Student: The target is a YrhB domain-containing protein from Bradyrhizobium. Its site mixes small and greasy helical side chains with charged ones, next to a short strand. How does a nanobody cover the nonpolar patches while giving the charges suitable partners?

Target sequence: MSPDQAMALAEAEVMNIGIACGDDLALVSEQTLEVAEGWVFFYNTREYIETGNSSSRLAGNGPILVDRAGCVHHLPTATSWEDALAQFRKSSI

Starting nanobody: QVQLVESGGGLVQAGGSLKVSCAASGRTFSIYMTAWFRQAPGKEREFVSGIFVNGRLRYADSVKGRFTISRDNTKNTVSLQMDSLKPEDTAVYYCAAIVSDPARGRSRRLNMYWGQGTQVTVSS

In silico complex, binder last:
Amino acid sequence: MSPDQAMALAEAEVMNIGIACGDDLALVSEQTLEVAEGWVFFYNTREYIETGNSSSRLAGNGPILVDRAGCVHHLPTATSWEDALAQFRKSSI
Amino acid sequence: QVQLVESGGGLVQAGGSLKVSCAASGRTFSIYMTAWFRQAPGKEREFVSGIFVNGRLRYADSVKGRFTISRDNTKNTVSLQMDSLKPEDTAVYYCAAIVSDPARGRSRRLNMYWGQGTQVTVSS
């Protein structure tokens, strides 16, 4: 799986979340991280990303991991993405 | 299940135009995103353009202003109009559709269905 394919999958998932919640969501693509399992993507409302308006910022929106097999995992809203990924890795071992 | 068939590829001179089309059949109402990818010899398959179910469009920086993606829901067809073509645009162009499986807990599989590809060759 290429980074471009992973990003397309992540955008599709975030679009699906936005439709269900009535929000216009987008990836914060400059924050995307490649890890051993795949890619970690961050997202928020498009308005917050574009304007910085704190009233539009989502709370509790954990990042998503797209693994190299094409599964999308919603990581917990822990205090950091590093902790969430560490917990996911424990379930992989 | 979704089937995708590309058409419209061919040989064109640099600076010319070409339109490729992707016809979808099967469970097409389940498609969240239809995209064009391309692959040149010896390179990874790269994103070109996409259209989401809600009509939002995406373009790779390398094609912005030259390529236009469009969708005809009555024909279940997504097309890519390619203008100002360059030899660097030479590739096999693939149509892809993204369809989600039902969620299992905090995870879901996103299925990426692919067409067989259509060759676009831009001669200098």

Tutor: We can follow that through mutations, numbering each chain sequentially rather than by an antibody scheme. All the structures and binding effects here are computed, and none is measured in an experiment.

At the start, the nanobody's framework meets target D4 and Q5, while CDR1 and CDR2 reach the helical face around E11, M15 and N16. CDR3 rests on target A8, L9 and A12 and follows the strand around V72.

Student: What do F29→D and R58→K do in the nanobody?

Tutor: Together they are predicted to strengthen binding, and this variant becomes the current lead. Position 29 in CDR1 has no steady target contact either way. In CDR2, K58 keeps the packing and salt bridge that arginine makes with target E11. Framework F37 gains target A8, and framework E44 and R45 gain target S2. The fit may shift a little, but neither mutation can be credited separately.

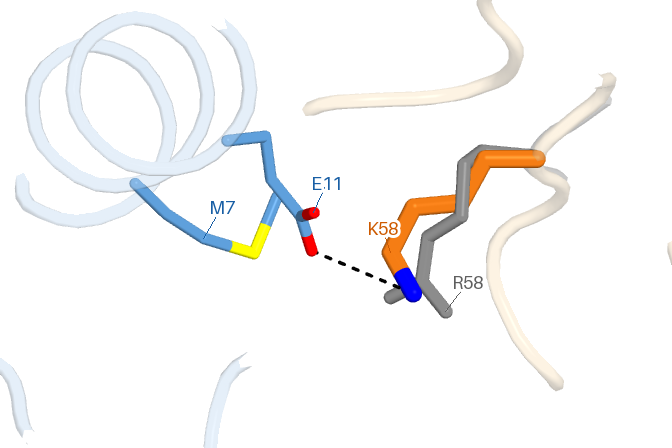
Binder R58→K beside target M7 and E11, with the old side chain gray, the new one orange and target residues blue. Dashes in these pictures mark polar contacts in a single prediction; the text counts only contacts that most of the models share.

Student: How about R106→T in CDR3?

Tutor: The calculation disfavors it, so R106 stays. Arginine packs against target H74 and hydrogen-bonds to the backbone of H74 and L75. Threonine keeps only the backbone-to-backbone bond with H74, probably because it is too short for the rest.

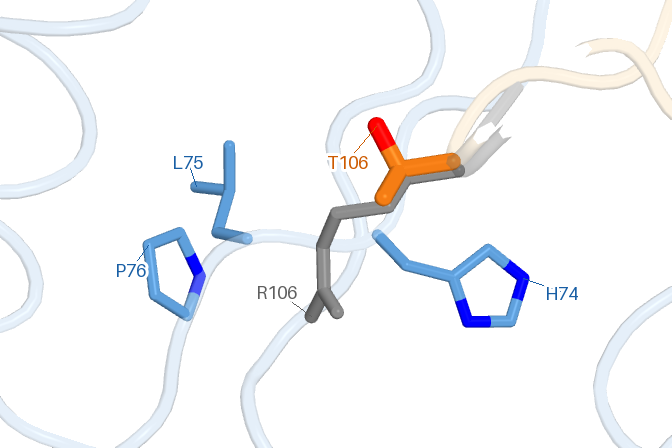
Binder R106→T with target H74, L75 and P76.

Student: And N54→S with S107→A?

Tutor: That pair is predicted to be very harmful. In CDR2, S54 still touches target M15, as asparagine does. In CDR3, alanine lacks the hydroxyl with which S107 hydrogen-bonds to target H73, and it only grazes the strand. Binder R108, R109 and M112 lose packing too. The missing bond is an obvious suspect, but either mutation could be responsible.

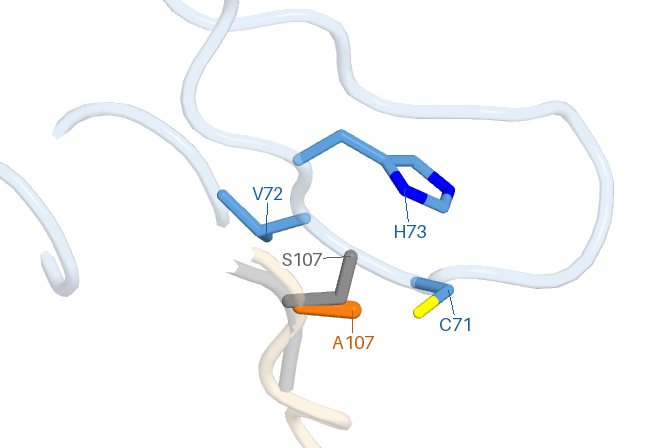
Binder S107→A with target C71, V72 and H73.

Student: What happens with Y32→I in CDR1?

Tutor: It is predicted to be helpful, and it joins the current lead. Tyrosine lies against the polar target N16, whereas isoleucine packs on A12 and M15. A compact, branched hydrocarbon plausibly suits that nonpolar patch better. Meanwhile, packing on target E13 passes from binder R108 to L110.

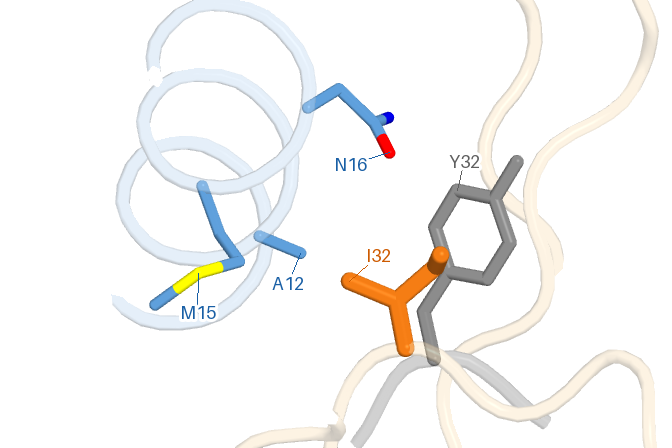
Binder Y32→I with target A12, M15 and N16.

Student: Suppose we make R56→F and R109→E.

Tutor: Binding is predicted to weaken, so both arginines remain. R56 in CDR2 forms a salt bridge with target D24 while lying against the like-charged target R46. Phenylalanine keeps that packing and removes the repulsion, but gives up the bridge. In CDR3, E109 mostly loses arginine's contact with target C71, and binder L110 loses its backbone bond to target G70. Either site could account for the cost.

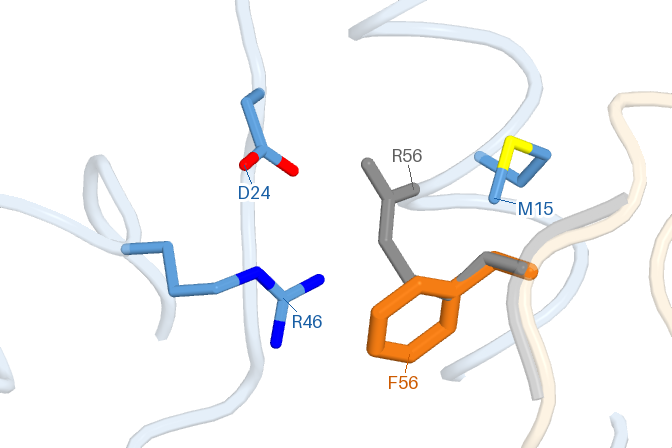
Binder R56→F with target M15, D24 and R46.

Student: What about F52→W and N54→Y, both in CDR2?

Tutor: The calculation strongly disfavors them. F52 packs on target E11 and M15, but tryptophan leaves E11 for M15, N16 and I19. Y54 also moves to I19, abandoning M15. Binder I32 loses M15, and the framework lets go of target S2. The two larger rings seem to displace the existing fit.

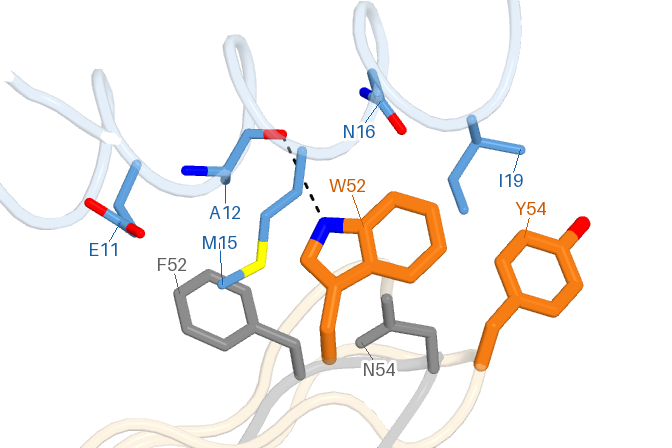
Binder F52→W and N54→Y with target E11, A12, M15, N16 and I19.

Student: And F52→D together with S100→H?

Tutor: These are predicted to weaken binding greatly. In CDR3, H100 gains a hydrogen bond to target N16, which serine only brushes. D52 retains target M15 but loses E11, and binder F37, F47 and N54 each lose a contact. Putting a carboxylate near a methionine and a glutamate is a likely problem, though the histidine's share is unknown.

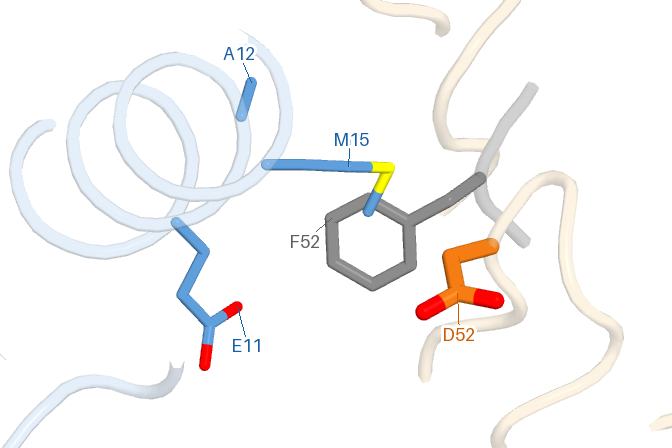
Binder F52→D with target E11, A12 and M15.

Student: How does R108→Y in CDR3 fare?

Tutor: It is predicted to be harmless, with no clear gain, so the current lead keeps R108. Tyrosine replaces the salt bridge to target E13 with a hydrogen bond, packs on E13 and H74, and preserves the backbone bond to V72. Binder L110 loses its bond to target G70. Apparently E13 can accept a neutral partner.

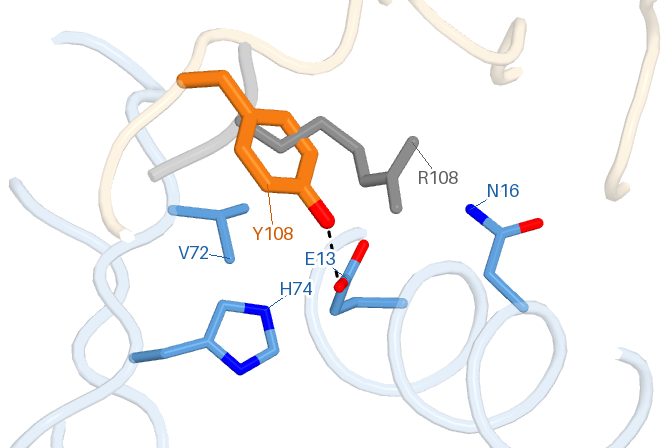
Binder R108→Y with target E13, N16, V72 and H74.

Student: What of S107→N with R109→Q?

Tutor: Predicted binding is essentially unchanged, and neither is adopted. N107 loses serine's hydrogen bond to target H73, and Q109 leaves C71. Backbone bonds from binder R106 and R108 to the target also disappear, while L110 gains target A12. This suggests that the loop's hold on the strand is dispensable, or can be compensated.

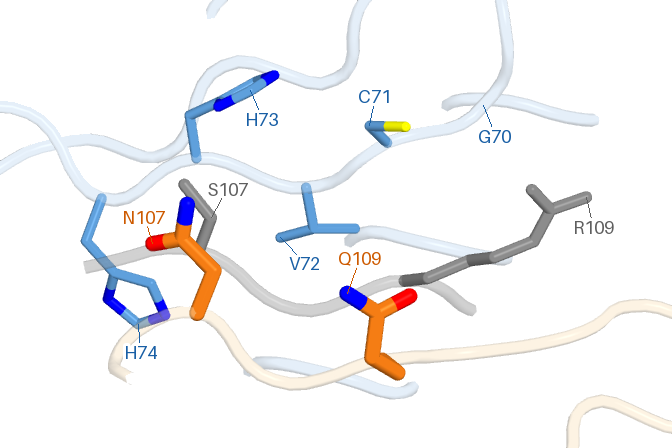
Binder S107→N and R109→Q with target G70, C71, V72, H73 and H74.

Student: What do R56→K and I98→L do?

Tutor: They are predicted to be very harmful, and the complex has no reliable modelled arrangement. In the current lead, R56 pairs with target D24, and I98 in CDR3 covers target A8, L9 and A12. The mutations preserve charge and greasiness, so shape may matter, but there are no trustworthy new contacts to show why.

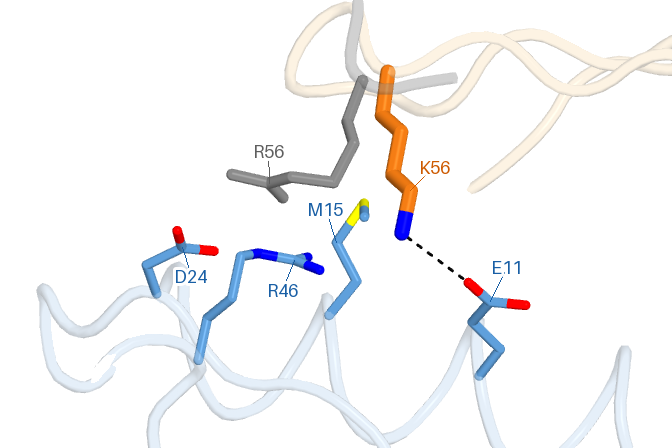
Binder R56→K with target E11, M15, D24 and R46.

Student: And I98→M on its own?

Tutor: That is disfavored by the calculation, so isoleucine stays. Methionine still packs on target A8 and A12 but loses L9. The branched isoleucine probably fills this shallow surface better than a flexible, unbranched chain.

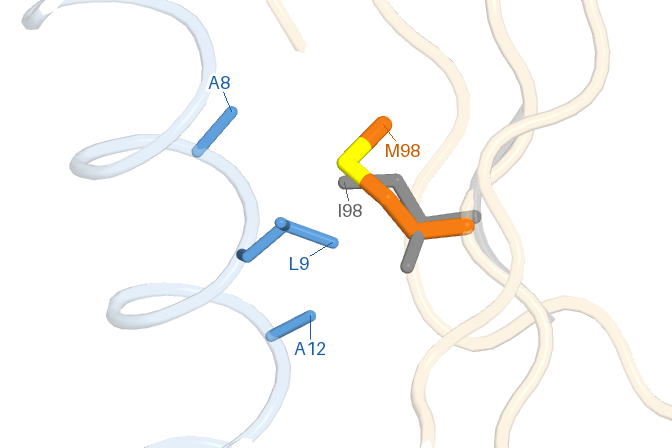
Binder I98→M with target A8, L9 and A12.

Student: How about F52→K with K58→N?

Tutor: The predicted result is much weaker binding. K52 forms a salt bridge with target E11 and touches M15, but comes close to the positive target R46. N58 has just a hydrogen bond to E11, where lysine offers a salt bridge and packing on M7 and E11. Binder I32 loses M15 as well. Moving the positive charge evidently fails to make up for the other changes.

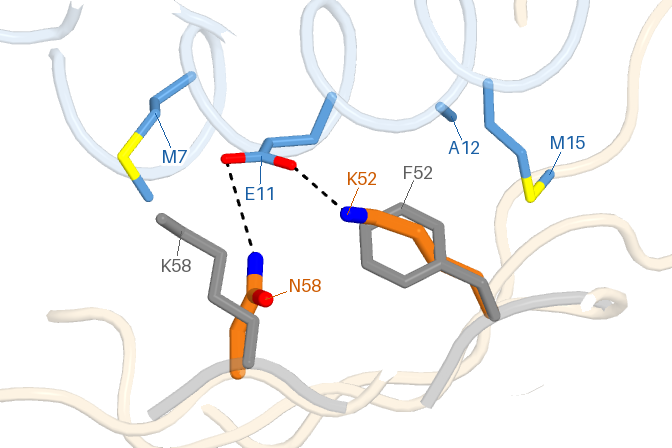
Binder F52→K and K58→N with target M7, E11, A12 and M15.

Student: And if F52→K is paired with I98→P?

Tutor: This is strongly disfavored, and the calculation cannot place the nanobody with confidence. Both original side chains pack against the target helix, and proline also restricts the backbone and removes its amide hydrogen. Those are plausible causes, but their effects cannot be separated.

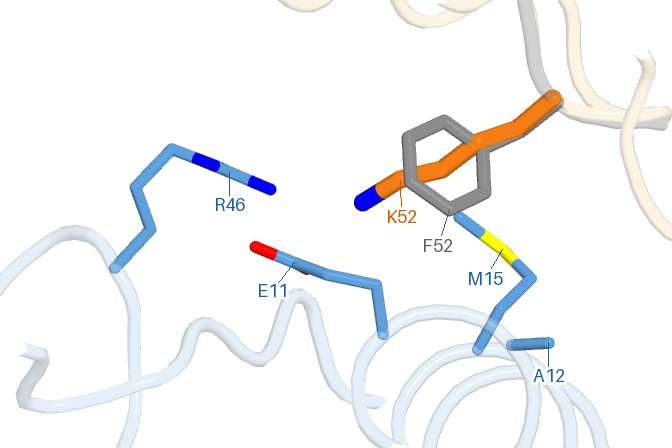
Binder F52→K, with the variant laid onto the earlier design's pose, beside target E11, A12, M15 and R46.

Student: What comes of S100→L and S107→R?

Tutor: They are predicted to be neutral, and the current lead stands. L100 only skims target N16, like serine. R107 gives up the hydrogen bond to target H73 and has little contact with the strand. Binder R106 loses its bonds to target H74, while L110 gains A12. Neither larger side chain seems to find a useful partner.

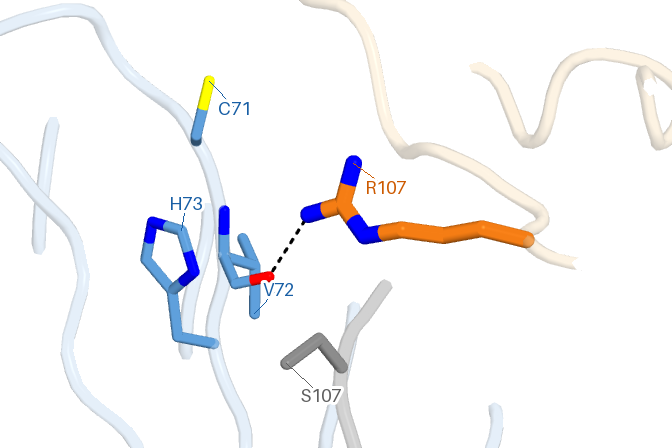
Binder S107→R, with the old binder laid onto the new pose, beside target C71, V72 and H73.

Student: And S107→L alone?

Tutor: It makes no appreciable difference to predicted binding and is not kept. Leucine has no steady target contact. Binder R106 again loses its bonds to target H74, R108 loses its salt bridge to E13, and L110 gains A12. Serine's bond to H73 therefore looks optional. That shifts suspicion toward N54→S in the earlier pair with S107→A, without proving it.

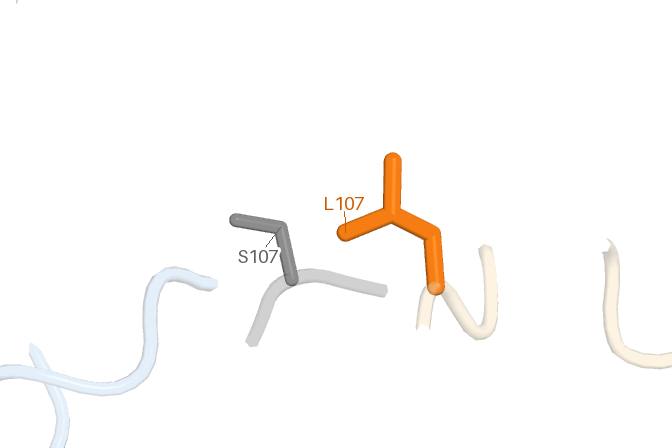
Binder S107→L, with the old binder laid onto the new pose and no target residue close enough to be drawn.

Student: What about M33→L with R108→Y?

Tutor: The calculation favors this variant, which becomes the current lead. In CDR1, leucine packs on target A8, which methionine hardly reaches. Y108 hydrogen-bonds to target E13 and packs on E13 and N16, replacing arginine's salt bridge and backbone bond to V72. Binder R106 and S107 lose their bonds to the target, and L110 gains A12. Since R108→Y alone is neutral, the gain probably comes from L33, by itself or in concert with tyrosine.

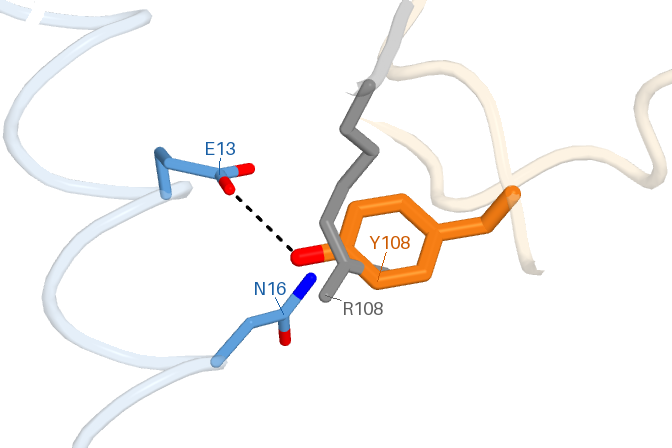
Binder R108→Y, with the old binder laid onto the new pose, beside target E13 and N16.

Student: And L33→V?

Tutor: It is predicted to be harmful, so L33 stays. Valine loses target A8 and only brushes A12, while binder F47 and K58 lose target M7. It is probably too short to fill the space that leucine occupies.

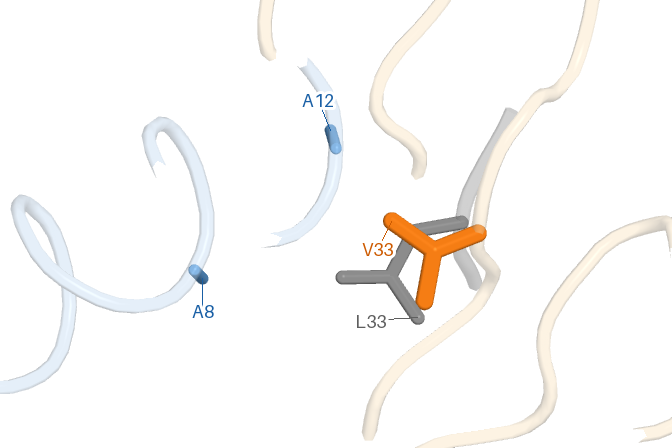
Binder L33→V with target A8 and A12.

Student: Which design is best overall?

Tutor: The one carrying F29→D, Y32→I, M33→L, R58→K and R108→Y. It is predicted to bind far better than the start, with a confidently modelled interface.

Its sequence: QVQLVESGGGLVQAGGSLKVSCAASGRTDSIILTAWFRQAPGKEREFVSGIFVNGRLKYADSVKGRFTISRDNTKNTVSLQMDSLKPEDTAVYYCAAIVSDPARGRSYRLNMYWGQGTQVTVSS

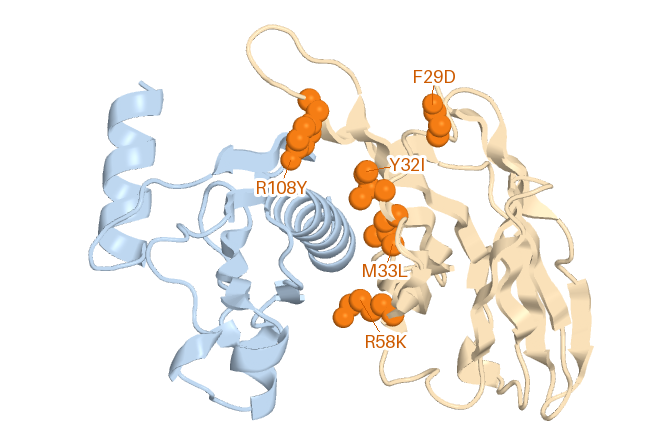
The whole final complex, with the target pale blue, the binder pale orange and side chains that differ from the start as orange spheres.

Student: So what does this target want from a binder?

Tutor: The predictions favor close nonpolar packing on target A8, L9, A12 and M15, supplied by binder I32, L33, I98 and F52, with L110 alongside. Framework F37, F47 and W114, together with M112 in CDR3, cover the region of target D4 and Q5, although no variant tests them.

Around that core, the favored design pairs binder K58 with target E11 and R56 with D24, keeps N54 against M15, and gives E13 a hydrogen bond from Y108. Position 107 tolerates several side chains, and the best design has no steady strand contacts. Even so, R106→T is disfavored in an earlier lead.

The predictions argue against valine at 33 and methionine at 98. Variants with a charge at 52, or larger rings at 52 and 54, are strongly disfavored, although each involves paired mutations. On the helical face, the calculation appears to care about a side chain's shape and reach as well as its greasiness.